The starting design is a helical minibinder of 94 residues, modelled against a KTSC domain-containing protein, possibly a single domain of it.

Target sequence: MKREKVESSVIAAVGYDADLKVLELKFTSGACYRYTQVDELLHARLMTAPSLGRFFDREIRDLKPSEQIG

Starting binder sequence: SREEMRERFRRRFPNLSEEQINRLADAMLDVNREIPDFYARNPRSPKLDEPRERIMDGIDAVDRAIANGDAEALRAAIRALVRALREAERVAAQ

Here is the predicted structure of the unmutated complex.
């Protein structure tokens, strides 16, 4: 999955697959995670949020199934 | 990565020395590695709601300092973020 770089001290890049409803996050620490059940509206809200890190923590982390993939 | 963080800080703080850039970037990377470890050990629970908000406040303060090119604010924000993480760990251990 291709990831887009973003301006955040915590999140380095974000990838999304609308068919699979899968979000991939690469953190600035180097860790990479996959989140499932992320619909297009939730992804759009993340990408337009004033703080990607805070939105992710509030709306995605621990609320969507996740797997560390790197 | 360390190089990605150093490049981000170098771009935003062009008047700092390489040593100063590396110190700030490495400190930020260290805390960014500890935050996921904290979340892995400590599932979300009501007692951790406020400590988690203080961690997010610290991350937002770091982002603001980087956007403003304010090295003194960045040092203070990283220090505050480390303190917020340590407090969250203390609360979690109770």
């Amino acid at each position: 999955m291709k990831r887009e770089k973003v301006e955040s001290s915590v999140i380095a890049a974000v990838g999304y697959d609308a068919d699979l409803k899968v979000l991939e996050l690469k953190f600035t620490s180097g860790a990479c995670y996959r989140y499932t059940q992320v619909d297009e509206l939730l992804h759009a809200r993340l990408m337009t949020a004033p703080s990607l890190g805070r939105f992710f923590d509030r709306e995605i982390r621990d609320l969507k199934p996740s797997e560390q993939i790197g | 990565s360390r190089e990605e963080m150093r490049e981000r800080f170098r771009r935003r703080f062009p008047n700092l020395s390489e040593e100063q850039i590396n110190r700030l970037a490495d400190a930020m990377l260290d805390v960014n590695r500890e935050i996921p470890d904290f979340y892995a050990r400590n599932p979300r629970s009501p007692k951790l709601d406020e400590p988690r908000e203080r961690i997010m406040d610290g991350i937002d303060a770091v982002d603001r300092a980087i956007a403003n090119g304010d090295a003194e604010a960045l040092r203070a924000a990283i220090r505050a973020l480390v303190r917020a993480l340590r407090e969250a760990e203390r609360v979690a251990a109770q």

The binder's third helix makes most of the contacts. Its E53, D57 and D60 form salt bridges with target R54, while I59 rests on target V10 and D63 hydrogen bonds to target S9. Binder R44 and R52 pair with the target's acidic D57 and D62 region, and the first two helices reach the target loops bearing S8, S9, T28 and S29. All structures and binding changes here are computed, with a model's score standing in for laboratory measurement.

## Positions 50 and 62

Binder E50 has no lasting target contact, and V62 grazes target S9. What follows from E to R at position 50 and V to I at position 62?

Prediction: The score is about level, so the starting design stays. The variant cannot be placed confidently, leaving its contacts unknown.

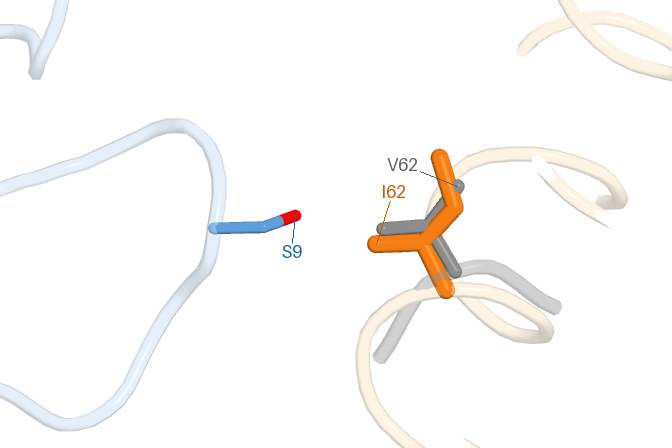
V to I at position 62 near target S9, with the old side chain gray, the new one orange and the target blue. Only one of the repeated predictions is pictured each time, with dashes for its possible hydrogen bonds; the text counts only contacts that most of the models share.

## Positions 44 and 60

Binder R44 bonds with the target's D57 backbone and D62, and binder D60 with target S51 and R54. What about R to A at position 44 with D to Q at position 60?

Prediction: This design is inferior by the score and has no reliable pose. Removing two charged partners may explain it, though their effects cannot be separated.

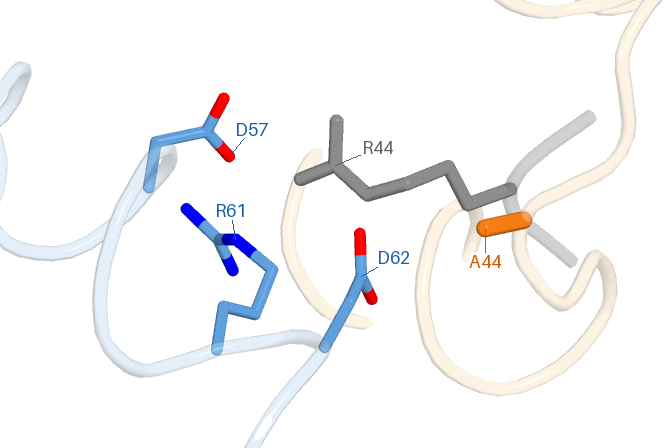
R to A at position 44, with target D57, R61 and D62.

## Position 40

Binder A40, in the second helix, makes no steady target contact. Does A to P at position 40 matter?

Prediction: By the score it is inferior, and its placement is uncertain. Proline lacks a backbone hydrogen bond donor and may disturb the helix.

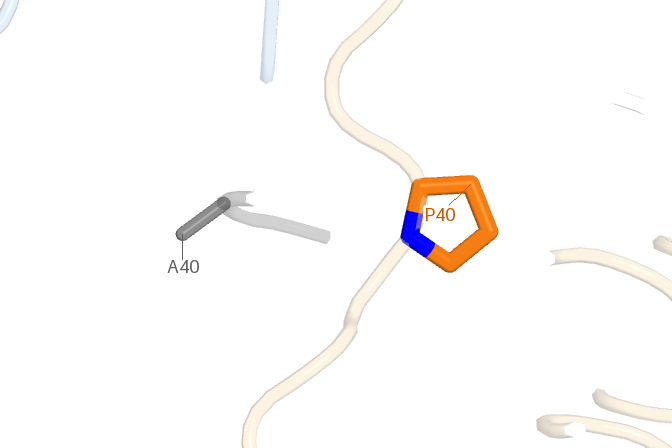
A to P at position 40, laid onto the earlier pose, with no target residue close enough to draw.

## Position 56

Binder M56 lies against target R54 and D57 from the third helix. How does M to W at position 56 fare?

Prediction: It is superior by the score and becomes the best design so far. W56 keeps both neighbours, reaches target V10 and G53, and hydrogen bonds to target D57. The broad ring probably fills space beside the glycine, which has no side chain.

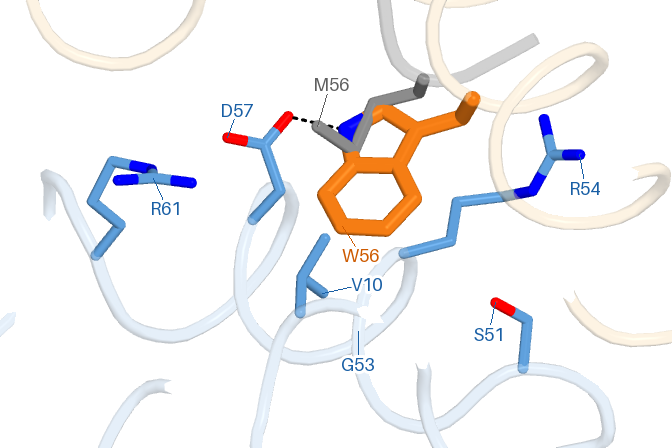
M to W at position 56, with target V10, G53, R54 and D57.

## Positions 32 and 33

In the second helix, binder N32 hydrogen bonds to the target's S9 backbone and T28, while R33 now has no steady partner. What comes of N to V at position 32 and R to E at position 33?

Prediction: The design is far superior by the score, and both substitutions carry forward. V32 settles against target V10, binder M28 gains contact with target S9, and E33 shows no consistent contact in this comparison. Nonpolar packing may suit this spot better than the old hydrogen bonds, but neither substitution is tested alone.

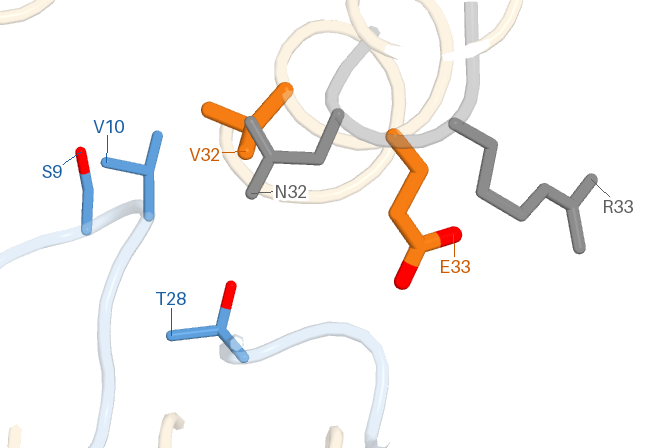
N to V at position 32 and R to E at position 33, with target S9, V10 and T28.

## Positions 59 and 63

Binder I59 covers target V10, and binder D63 touches target S8 and hydrogen bonds to S9. What happens with I to Q at position 59 and D to Q at position 63?

Prediction: The result is far inferior by the score, with no dependable pose. Likely causes are a polar group beside the target's valine, disrupted bonds to its serine loop, or both.

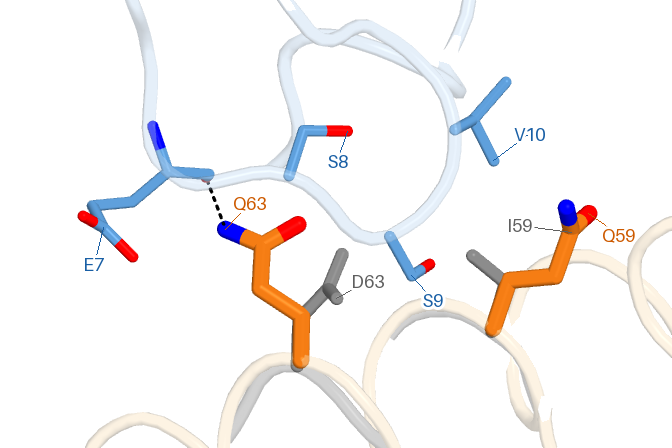
I to Q at position 59 and D to Q at position 63, with target E7, S8, S9 and V10.

## Position 40 again

Binder A40 still lacks a steady partner. What does A to P at position 40 do in the best design so far?

Prediction: It is again inferior by the score. P40 only brushes target Y33, so helix strain seems a likelier cause than any contact.

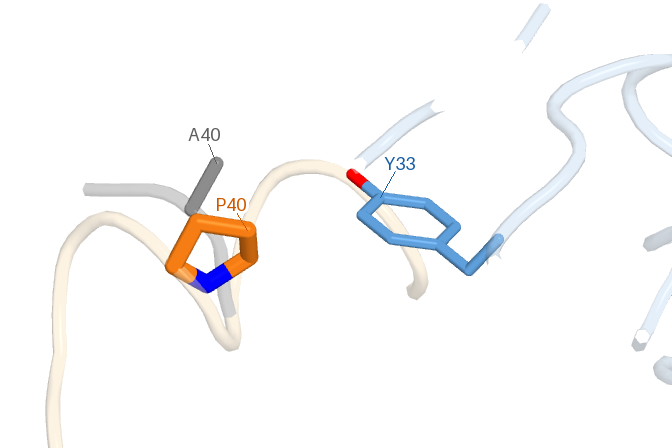
A to P at position 40 near target Y33, with the old binder laid onto the new pose.

## Positions 44 and 56

Binder R44, in a loop, forms salt bridges with target D57 and D62, and W56 spans target V10, G53, R54 and D57. How do R to F at position 44 and W to A at position 56 fare?

Prediction: The pair is inferior by the score. The binder adopts a different pose, with F44 on target E7 and A56 on target T48, suggesting that one or both old residues help set its position.

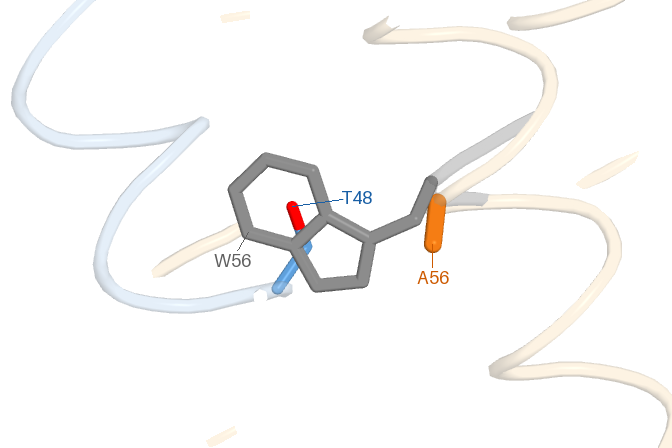
W to A at position 56 near target T48, with the old binder laid onto the new pose.

## Positions 8 and 60

Binder R8, in the first helix, pairs with target E7, and D60 with target S51 and R54. What of R to L at position 8 and D to Y at position 60?

Prediction: By the score, this is far inferior. L8 has no lasting contact, Y60 merely grazes target R54, and binder W56 loses its backbone hydrogen bond to that arginine. Either missing salt bridge could contribute.

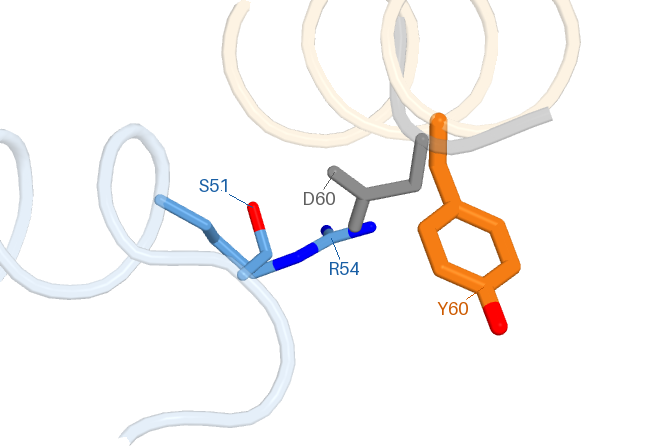
D to Y at position 60, with target S51 and R54.

## Positions 12 and 51

Binder R12 lightly touches target E7 here, and P51 has no regular partner. Do R to K at position 12 and P to A at position 51 change anything?

Prediction: The design is comparable by the score and is not kept. Neither new residue holds a target contact, so these positions probably contribute little.

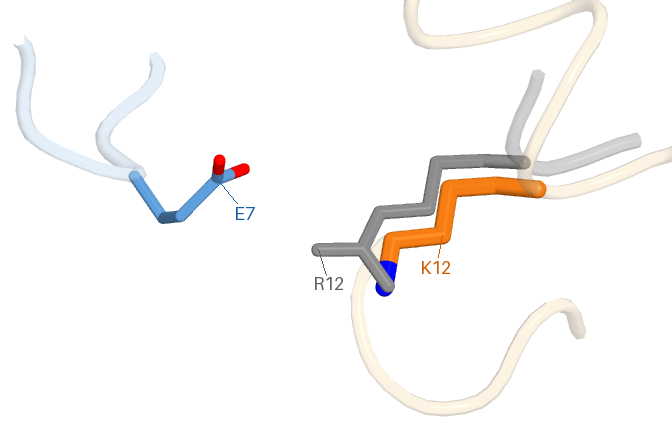
R to K at position 12, with target E7.

## Position 56 again

Binder W56 contacts target V10, G53, R54 and D57, hydrogen bonding to the last two. What does W to M at position 56 do?

Prediction: The reversal is inferior by the score. M56 retains only the packing against target R54 and D57, supporting the idea that tryptophan's reach and hydrogen bonding matter.

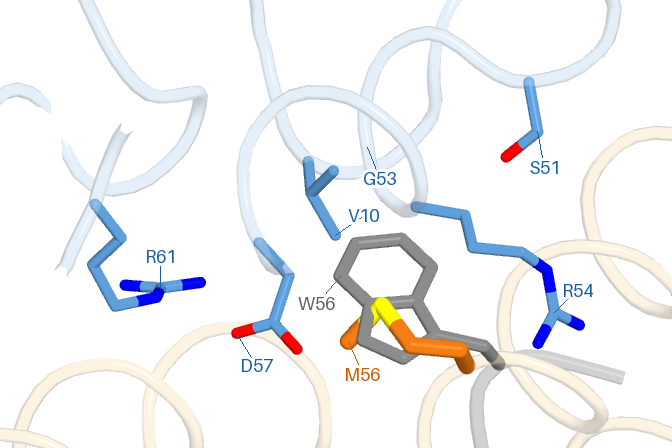
W to M at position 56, with target V10, G53, R54 and D57.

## Positions 60 and 62

Binder D60 engages target S51 and R54, while V62 skims target S9. What follows D to G at position 60 and V to E at position 62?

Prediction: This design is far inferior by the score. G60 has no steady contact, E62 still skims target S9, and binder W56 loses its backbone bond to target R54. Losing the aspartate is the likelier cause, since every design without it falls behind, though always alongside another substitution.

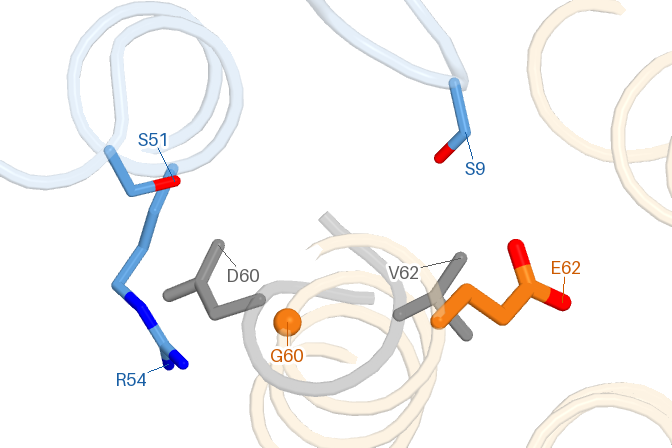
D to G at position 60 and V to E at position 62, with target S9, S51 and R54.

## Positions 44 and 62

Binder R44 bridges target D57 and D62, and V62 just reaches target S9. How about R to K at position 44 with V to N at position 62?

Prediction: The combination is inferior by the score. K44 scarcely meets target D62, and N62 remains marginal. Positive charge alone may not replace arginine's longer, forked side chain.

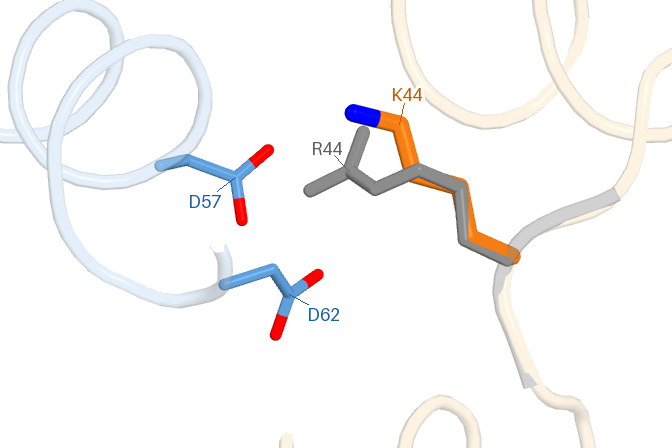
R to K at position 44, with target D57 and D62.

## Position 53

Binder E53, in the third helix, forms salt bridges with target R54 and R58. What does E to Y at position 53 bring?

Prediction: It is far inferior by the score. Y53 hardly touches either arginine. Binder R44 also loses its salt bridge to target D57, and W56 its backbone bond to target R54. The acid appears to steady the surrounding network.

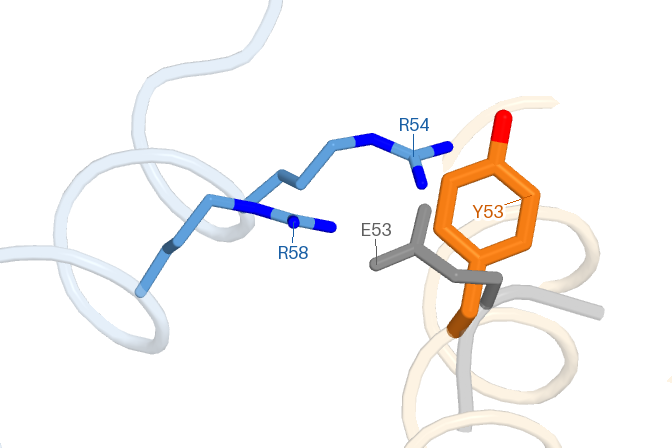
E to Y at position 53, with target R54 and R58.

## Positions 36 and 39

In the second helix, binder P36 has no steady contact and Y39 leans on target R61. What results from P to M at position 36 and Y to L at position 39?

Prediction: Superior by the score, this becomes the best design so far. M36 nestles against target V10 and F27, while L39 only brushes target D57 and R61. Binder R44 loses its salt bridge to target D62, and D63 its packing on target S8. New nonpolar contact or a more regular helix may outweigh those losses, although neither substitution is isolated.

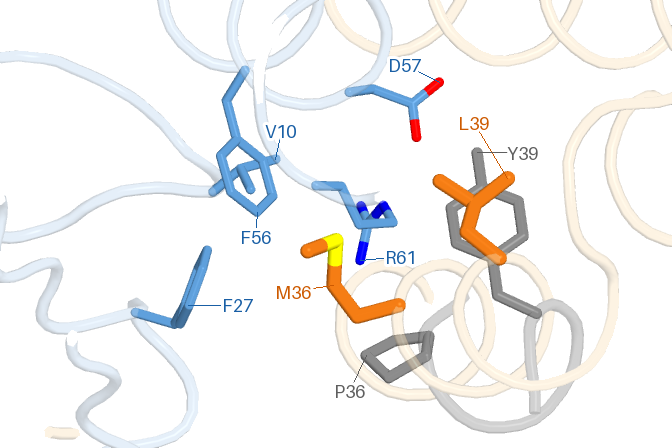
P to M at position 36 and Y to L at position 39, with target V10, F27, F56, D57 and R61.

## Position 63

Binder D63 hydrogen bonds to the backbone and side chain of target S9. How does D to N at position 63 compare?

Prediction: It is inferior by the score. N63 keeps both bonds, but binder D60 loses its bond to target S51. A charged acceptor may hold the serine loop better, though the contacts explain this only partly.

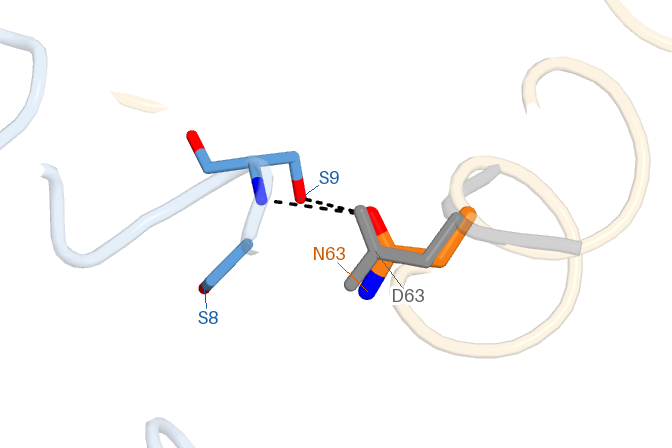
D to N at position 63, with target S8 and S9.

## Position 62

Binder V62 makes only glancing contact with target S9. What does V to G at position 62 do?

Prediction: The score is essentially unchanged, and valine stays. G62 has no steady contact, while binder V32 gains one with target S9. Position 62 seems peripheral.

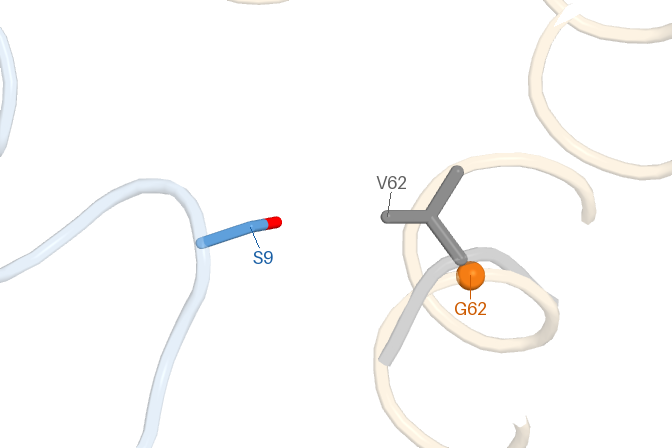
V to G at position 62, with target S9.

## What does this target want from a binder?

The best design overall carries V32, E33, M36, L39 and W56. It is far superior to the start by the score, and its interface is predicted with confidence.

Final binder sequence: SREEMRERFRRRFPNLSEEQINRLADAMLDVVEEIMDFLARNPRSPKLDEPRERIWDGIDAVDRAIANGDAEALRAAIRALVRALREAERVAAQ

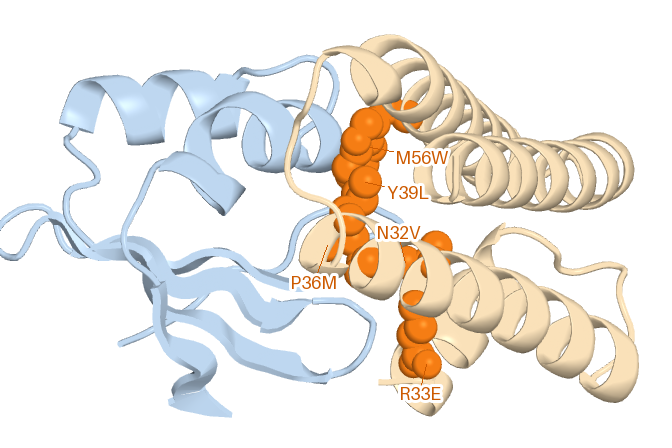
The final complex, with the target pale blue, the binder pale orange and side chains that differ from the start as orange spheres.

The predictions favor an acidic face on the binder's third helix: E53, D57 and D60 around target R54, and D63 on target S9. Single substitutions support E53 and D63, while the evidence for D60 comes from pairs and binder D57 is untested. They also favor tryptophan at position 56 and, less directly, arginine at position 44 facing target D57.

Around target V10, the favored binder side chains are nonpolar: V32, M36 and I59 join W56, with M36 extending to target F27. Binder positions 12, 50, 51 and 62 appear more tolerant. The predictions argue against neutralizing the tested interface acids, shrinking W56, placing polar residues against target V10 or putting proline at binder position 40.